Mutating a minibinder against PilT

The chemical problem at this site on PilT, a bacterial twitching motility protein, was to cover a surface that mixed oily and charged side chains. Its helices presented aliphatic and aromatic groups alongside glutamates and arginines, and its loops added further charge. A binder had to shield nonpolar surface from water without stranding a charge that lacked a partner. The starting design was a helical minibinder of 63 residues.

Target sequence: MSGKVFLDANILVYAHDRDAVDKHLIALEIVRDLWEKRSGVLSNQILQELYVGVTKKILKPIARSEAREIIRTYACWSIREITPMSIIRASEIEEKHKISFWDALVIIAAYEAKCEKILTEDLNSGQVIEGVLIENPFKKTKG

Starting binder sequence: DEADAPLTSEETRAFQRFLRYLRRHGLDASPFLAASGSPRQVRRYIGAYLFFRRDLAEEARRR

A model of the two together, with the target as the first chain:
């Protein structure tokens, strides 16, 4: 395994949202590390969610032209295409694990890309779904 | 080491956009050109450009 890491959209949005404070700093460091190591994976769904998040949902929206440059730069990463089969498999995972369809799409994209883990604020950190480890990078390690 | 792997075409284009952005805004690109032989450093600079492009543009306009 190459140590590939899939990022959920919220992590990416925090990395580009200075007003998210501590989560911004944590997410920023994660994304910079993945750039250096060439280990980051996204899907076209995640990029769509990123665009909407940074242009419309964060406290200080980013201009569309800047958001386009951000998307263009993430083209350097591995980008998984969501296909009709991805949707069907996500529906089966949604039913089996009783999670949202959107979370199921994240899991399928990470599985197809052979990622060792997904970084997400959602779902239960430490859980393994379809062989993919779920990790919440904002959750403190229990000592 | 993946960090030391040769740059992809996409990474090369992103780095060139970064260099052009600097020049267009009157900023010195020479230090970044000096590191262009290191894929790891170029990847770090692409990452930094991604997050700080807005700040760099703001700084350049105030000059």
């Amino acid at each position: 395994m190459s140590g590939k890491v899939f990022l959920d959209a919220n992590i990416l949005v925090y990395a580009h949202d200075r007003d998210a404070v501590d989560k911004h700093l944590i997410a920023l460091e994660i994304v910079r590390d993945l750039w250096e190591k060439r280990s980051g994976v996204l899907s076209n769904q995640i990029l769509q969610e990123l665009y909407v998040g940074v242009t419309k949902k964060i406290l200080k929206p980013i201009a569309r032209s800047e958001a386009r440059e951000i998307i263009r730069t993430y083209a350097c990463w591995s980008i998984r295409e969501i296909t009709p089969m991805s949707i069907i498999r996500a529906s089966e995972i949604e039913e089996k694990h009783k999670i949202s369809f959107w979370d199921a799409l994240v899991i399928i994209a990470a599985y197809e890309a052979k990622c060792e883990k997904i970084l997400t604020e959602d779902l239960n950190s430490g859980q393994v779904i379809e062989g993919v480890l779920i990790e919440n990078p904002f959750k403190k390690t229990k000592g | 080491d993946e960090a030391d792997a040769p740059l992809t075409s996409e990474e090369t284009r992103a780095f060139q956009r970064f260099l052009r952005y600097l020049r267009r805004h009157g900023l010195d690109a020479s230090p970044f050109l000096a590191a262009s032989g290191s894929p790891r450093q170029v990847r770090r600079y692409i990452g930094a450009y991604l997050f700080f492009r807005r700040d760099l543009a703001e700084e350049a306009r105030r000059r």

All structures and binding effects described here were model predictions, and experiments might show something different. Each trial made one mutation in the binder and was compared with the incumbent, the best design up to that point. At the outset, the binder met the target through its N-terminal loop, helix 1 and helix 3.

Trial 1. Ile46 to Lys, in helix 3, was expected to give a far weaker binder. The isoleucine had rested against the target's Trp35, whereas the lysine variant could not be placed reliably on the target. Probably the indole ring needed a nonpolar neighbor, and a charged amine was costly to shield from water there. The starting design remained the incumbent.

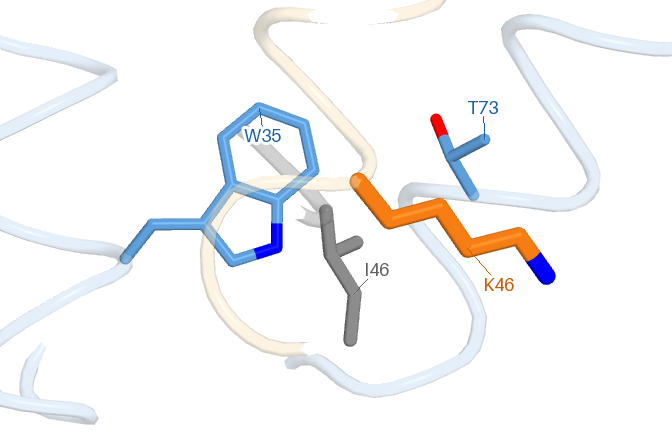
Binder mutation Ile46 to Lys near target Trp35 and Thr73, with the old side chain gray, the new one orange and target residues blue, as in all the close-ups. Here and below, any dashes link polar atoms that lie close in one sampled model; the text counts only contacts that most of the models share.

Trial 2. With Phe52 to Gly, also in helix 3, the design was expected to bind about as well as the incumbent. The ring had only grazed the target's Arg18 and Arg32, and glycine made no persistent contact. Elsewhere, binder Arg17 settled against target Glu69, while binder Ala3 and Arg44 lost their packing with target Glu36. The ring apparently contributed little, and the mutation was not kept.

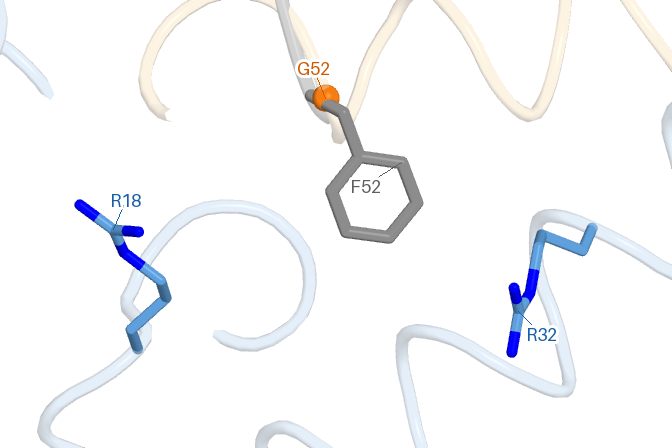
Binder mutation Phe52 to Gly, shown with target Arg18 and Arg32.

Trial 3. Arg54 to Trp, further along helix 3, left the predicted binding essentially unchanged. The arginine had lain against the target's Glu66, while the tryptophan only brushed the target's Arg18. The large ring seemed to find no surface worth covering, and the incumbent stood.

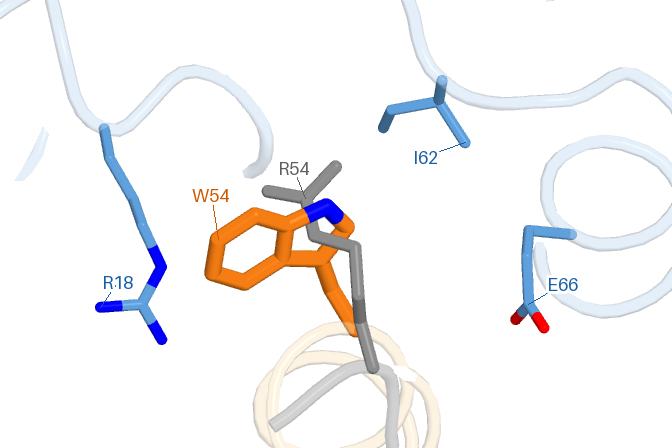
Binder mutation Arg54 to Trp, shown with target Arg18, Ile62 and Glu66.

Trial 4. Phe51 to Asn, in helix 3, produced a design expected to be a much weaker binder. The phenylalanine had nestled among the target's Ala15, His16, Leu28, Val31 and Arg32, and without it the model found no dependable binding arrangement. A small polar amide presumably could neither fill this largely nonpolar pocket nor replace its own hydrogen bonds to water. Phe51 was retained.

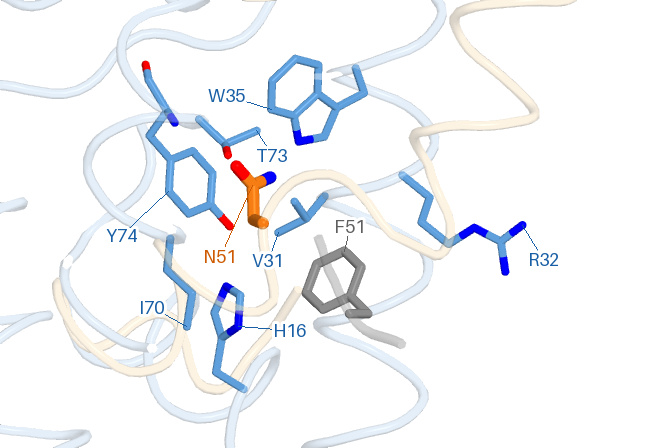
Binder mutation Phe51 to Asn, with the variant laid onto the earlier design's pose, shown with target His16, Val31, Arg32, Trp35, Ile70, Thr73 and Tyr74.

Trial 5. After Arg40 to Lys, in helix 3, the design was expected to be neither a stronger nor a weaker binder. The arginine had both leaned on the target's Glu36 and formed a salt bridge with it, but the lysine hardly reached it. Binder Ala3 also left that glutamate, and binder Arg17 gained packing with target Glu69. The lost bridge may have mattered little because binder Arg44 still paired with the same glutamate. The incumbent was unchanged.

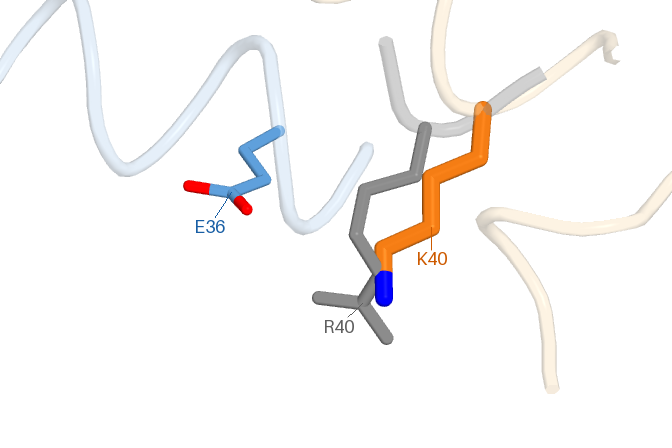
Binder mutation Arg40 to Lys, shown with target Glu36.

Trial 6. Arg17 to Tyr, in helix 1, was expected to make a weaker binder. The arginine had formed a salt bridge with the target's Glu69 and a hydrogen bond to its Thr73, and had lain along its Arg72 despite their shared positive charge. The tyrosine variant's position on the target was uncertain, so its contacts could not be read. A neutral phenol could not supply the ion pair, which was a plausible part of the cost. Arg17 stayed.

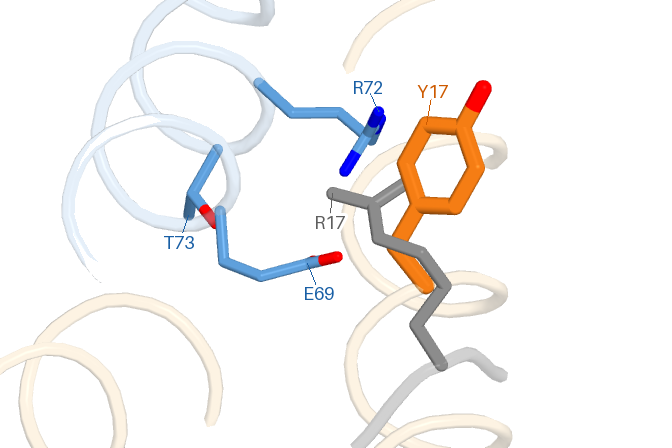
Binder mutation Arg17 to Tyr, shown with target Glu69, Arg72 and Thr73.

Trial 7. Phe52 to Asp, in helix 3, made no appreciable difference to the expected binding. Where the ring had skimmed the target's Arg18 and Arg32, the aspartate made only glancing contact with Arg18 and formed no salt bridge. Binder Arg17 again gained packing with target Glu69. Tolerance of both glycine and an acid suggested a position at the edge of the interface. The mutation was set aside.

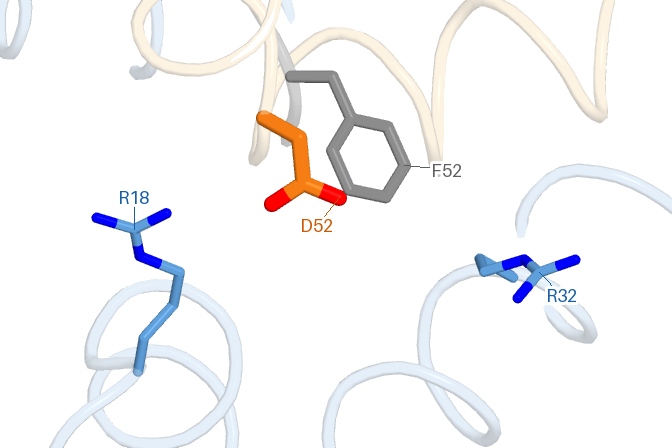
Binder mutation Phe52 to Asp, shown with target Arg18 and Arg32.

Trial 8. The variant with Phe51 to Arg, in helix 3, was expected to be a far weaker binder. The ring's contacts in the pocket around the target's Leu28 and Val31 were lost, and no trustworthy complex emerged. Arginine had the bulk that asparagine lacked, but it would have brought a positive charge among nonpolar groups and close to the target's Arg32. The two results pointed to a need for hydrophobic character, and the incumbent was kept.

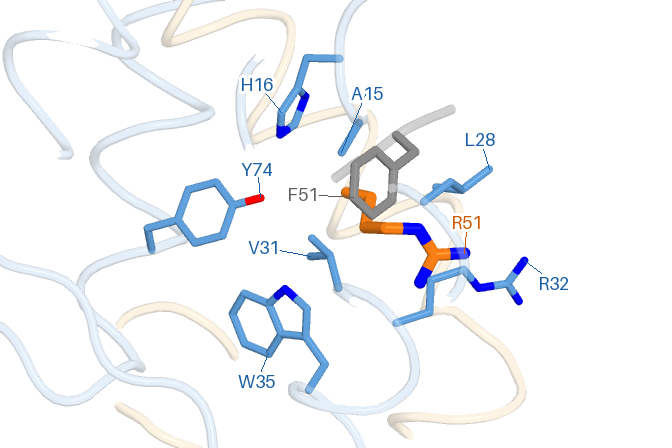
Binder mutation Phe51 to Arg, with the variant laid onto the earlier design's pose, shown with target Ala15, His16, Leu28, Val31, Arg32, Trp35 and Tyr74.

Trial 9. Arg17 to Trp, in helix 1, yielded a design expected to be a weaker binder. As with tyrosine, the model could not settle on a bound position. Tryptophan offered a broad face and a hydrogen bond donor, but these apparently did not replace the arginine's reach and its polar contacts with the target's Glu69 and Thr73. The mutation was discarded.

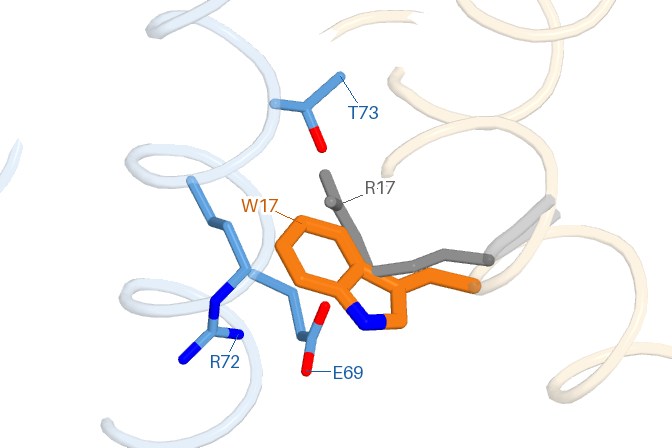
Binder mutation Arg17 to Trp, shown with target Glu69, Arg72 and Thr73.

Trial 10. For Arg54 to Ala, in helix 3, the expected binding was level with the incumbent's. Shortening the side chain removed its contact with the target's Glu66 and left no lasting replacement, and binder Ala3 slipped away from target Glu36. Since tryptophan had been equally neutral, this side chain seemed to bear little of the load. The starting design was still the incumbent.

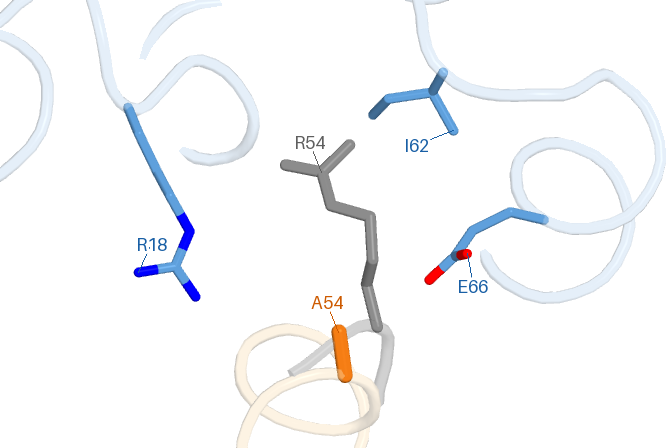
Binder mutation Arg54 to Ala, shown with target Arg18, Ile62 and Glu66.

Trial 11. Glu10 to Leu, in helix 1, was expected to give a stronger binder. The glutamate had sat against the target's Ala75 and Cys76, whereas the leucine touched only Cys76, and binder Ala3 lost its contact with target Glu36. Added contacts therefore did not explain the gain. More likely, a hydrocarbon suited these small nonpolar residues better than a carboxylate that had no salt bridge to offset its partial burial. The Leu10 design became the incumbent.

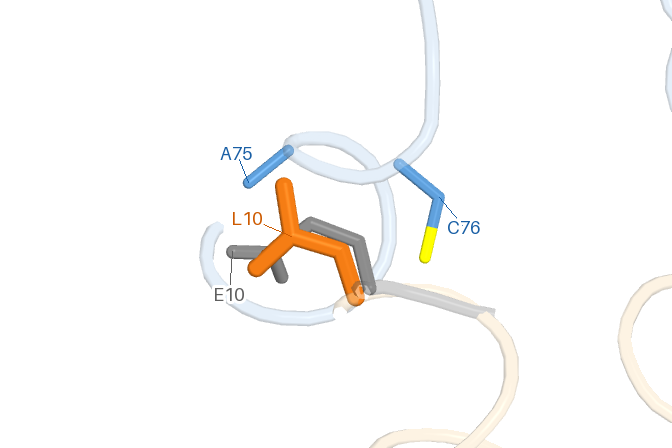
Binder mutation Glu10 to Leu, shown with target Ala75 and Cys76.

Trial 12. With Glu2 to Pro, in the N-terminal loop, the design was expected to bind much as before. The glutamate's salt bridge with the target's Arg38 gave way to faint contact with that residue and the neighboring Lys37. Binder Ala3 came to rest on target Lys37, while binder Arg40 lost its bridge to target Glu36. These ion pairs were probably exposed enough for water to compensate for their loss. Glu2 was retained.

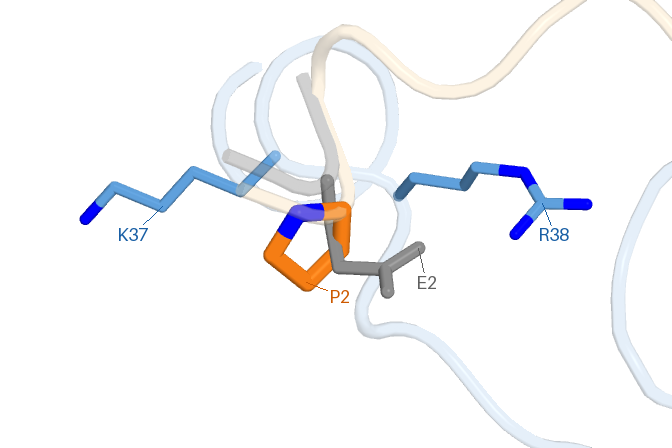
Binder mutation Glu2 to Pro, shown with target Lys37 and Arg38.

Trial 13. Asp55 to Glu, in helix 3, brought no real change in predicted binding. Both acids formed a salt bridge with the target's Arg18, whose flexible side chain could presumably accommodate the extra methylene. The trial preserved the charge and so did not test whether the bridge was needed. The incumbent stood.

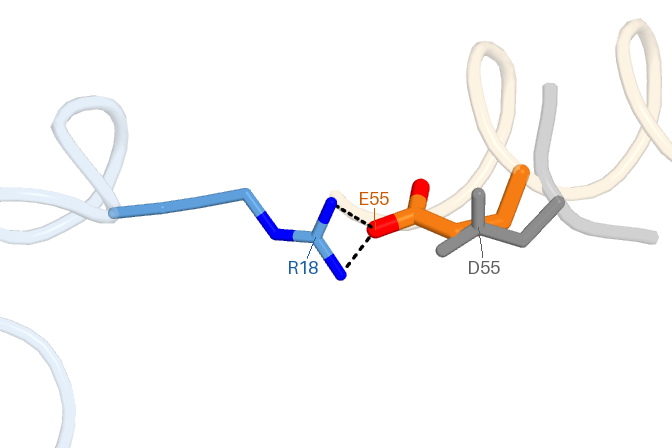
Binder mutation Asp55 to Glu, shown with target Arg18.

Trial 14. Leu50 to Val, in helix 3, resulted in a design expected to be a stronger binder. The leucine had contacted the target's His16, Trp35, Ile70, Thr73 and Tyr74, while the valine kept only Ile70 and Thr73. Binder Ala3 also gained contact with target Lys37. The shrinking footprint did not account for the result, though leucine may have been a little too long for the helix to seat comfortably. Val50 joined Leu10 in the new incumbent.

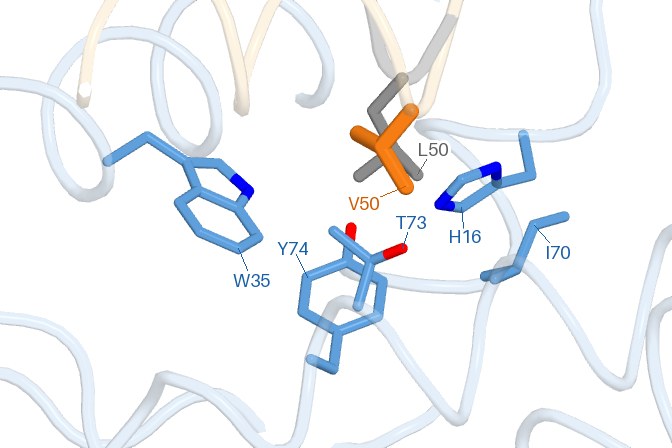
Binder mutation Leu50 to Val, shown with target His16, Trp35, Ile70, Thr73 and Tyr74.

Trial 15. Val50 to Ala, at the same position, was expected to make a much weaker binder. The valine's packing with the target's Ile70 and Thr73 was lost, and the variant had no reliable placement. A lone methyl group probably left this nonpolar hollow underfilled. Taken with leucine, the result suggested a preferred size near that of valine, which was kept.

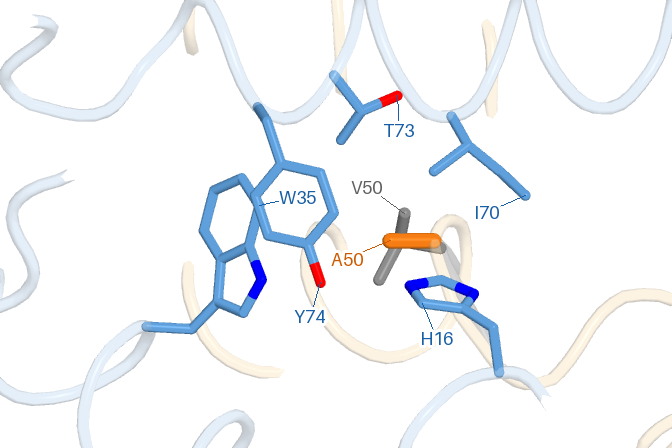
Binder mutation Val50 to Ala, shown with target His16, Trp35, Ile70, Thr73 and Tyr74.

Trial 16. The design carrying Phe51 to Leu, in helix 3, was expected to be a far stronger binder. Leucine kept the ring's contacts with the target's Ala15, Leu28, Val31 and Arg32, though not with His16. Binder Val50 now reached the target's Trp35 and Tyr74, and binder Glu58 formed a salt bridge with target Arg18. Unlike asparagine and arginine, leucine preserved the pocket's nonpolar filling, and its smaller size may have let the whole helix settle more closely. Leu51 was carried into the incumbent.

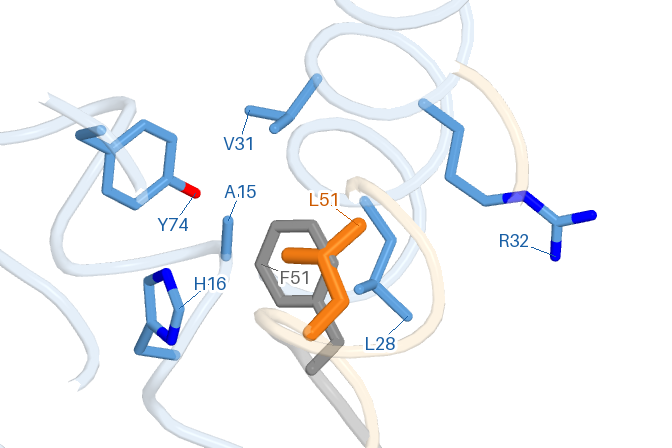
Binder mutation Phe51 to Leu, shown with target Ala15, His16, Leu28, Val31, Arg32 and Tyr74.

Trial 17. Glu2 to Pro, now made in the design with Leu10, Val50 and Leu51, left the expected binding about the same. The salt bridge with the target's Arg38 again disappeared, and the proline only skirted that arginine and the target's Lys37. The same result in a second background supported the view that this bridge was dispensable. The mutation was not adopted.

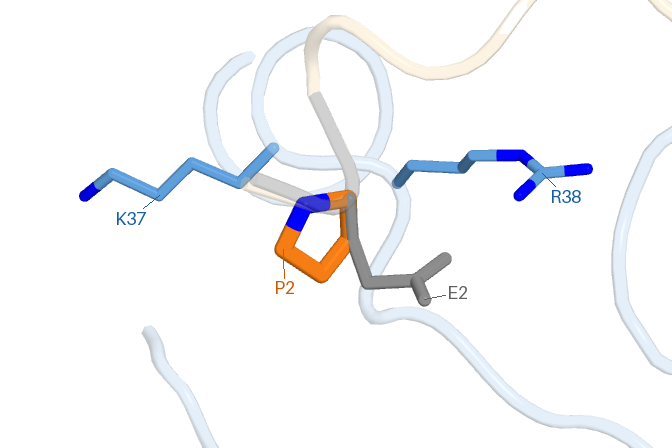
Binder mutation Glu2 to Pro, shown with target Lys37 and Arg38.

Trial 18. With Arg17 to Lys, in helix 1, the design was expected to be a weaker binder. Lysine kept the packing and salt bridge with the target's Glu69 and remained near the positive charge of its Arg72. However, it lost the packing against that arginine and the hydrogen bond to target Thr73, and binder Arg44 lost its bridge to target Glu36. Charge alone thus seemed insufficient. Considering the aromatic variants too, the site appeared to favor a flat guanidinium group able to engage several neighbors at once. Arg17 stayed.

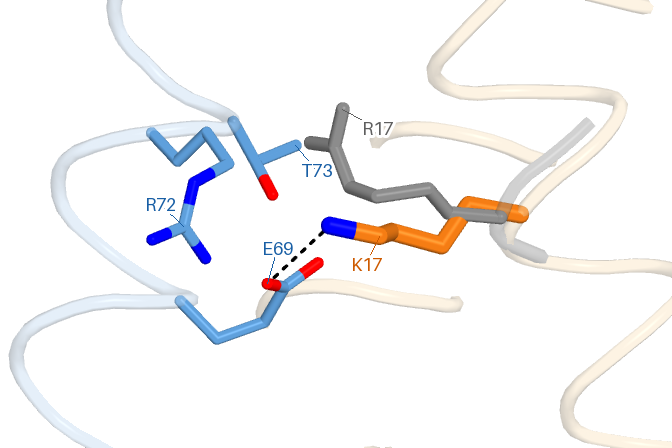
Binder mutation Arg17 to Lys, shown with target Glu69, Arg72 and Thr73.

Trial 19. Ala3 to Gly, in the N-terminal loop, was expected to give a stronger binder. The alanine had rested against the target's Lys37, whereas glycine formed a hydrogen bond with it, main chain to main chain. Binder Glu2 gained the same kind of bond to that lysine and lay against target Arg38, and binder Asp1 also met the lysine. Binder Arg17 no longer held its charge close to that of target Arg72. Glycine's conformational freedom probably allowed the two loops to align. This design became the incumbent.

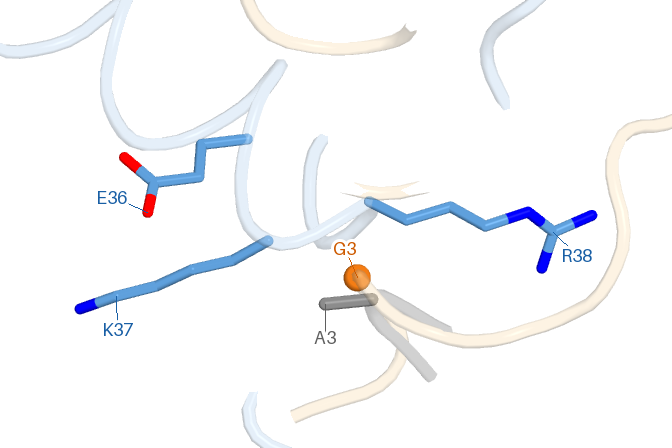
Binder mutation Ala3 to Gly, shown with target Glu36, Lys37 and Arg38.

The best design overall combined Ala3 to Gly, Glu10 to Leu, Leu50 to Val and Phe51 to Leu. It was expected to be a far stronger binder than the starting design, and its interface was modelled with confidence.

Final binder sequence: DEGDAPLTSLETRAFQRFLRYLRRHGLDASPFLAASGSPRQVRRYIGAYVLFRRDLAEEARRR

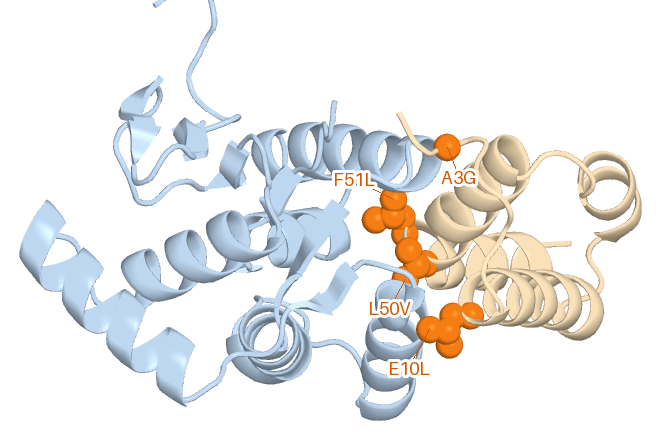
The whole final complex, with the target pale blue, the binder pale orange and the side chains that differ from the start as orange spheres.

The predictions favored a nonpolar core on binder helix 3, with side chains of moderate size. Position 51 did best with leucine in the pocket lined by the target's Ala15, His16, Leu28, Val31 and Arg32. Position 50 did best with valine against the target's Trp35, Ile70, Thr73 and Tyr74, and position 46 favored isoleucine over lysine beside the same tryptophan. Beyond this core, the predictions preferred binder Arg17 for the target's Glu69, Arg72 and Thr73, binder Leu10 over an acid beside target Cys76, and binder Gly3 for backbone pairing with target Lys37.

Binder positions 2, 40, 52, 54 and 55 tolerated the substitutions tried, and single salt bridges at the rim often appeared expendable. The changes to avoid, according to the predictions, were a polar or charged residue at binder position 51, lysine at 46, a side chain as small as alanine at 50, and an aromatic residue or lysine in place of Arg17.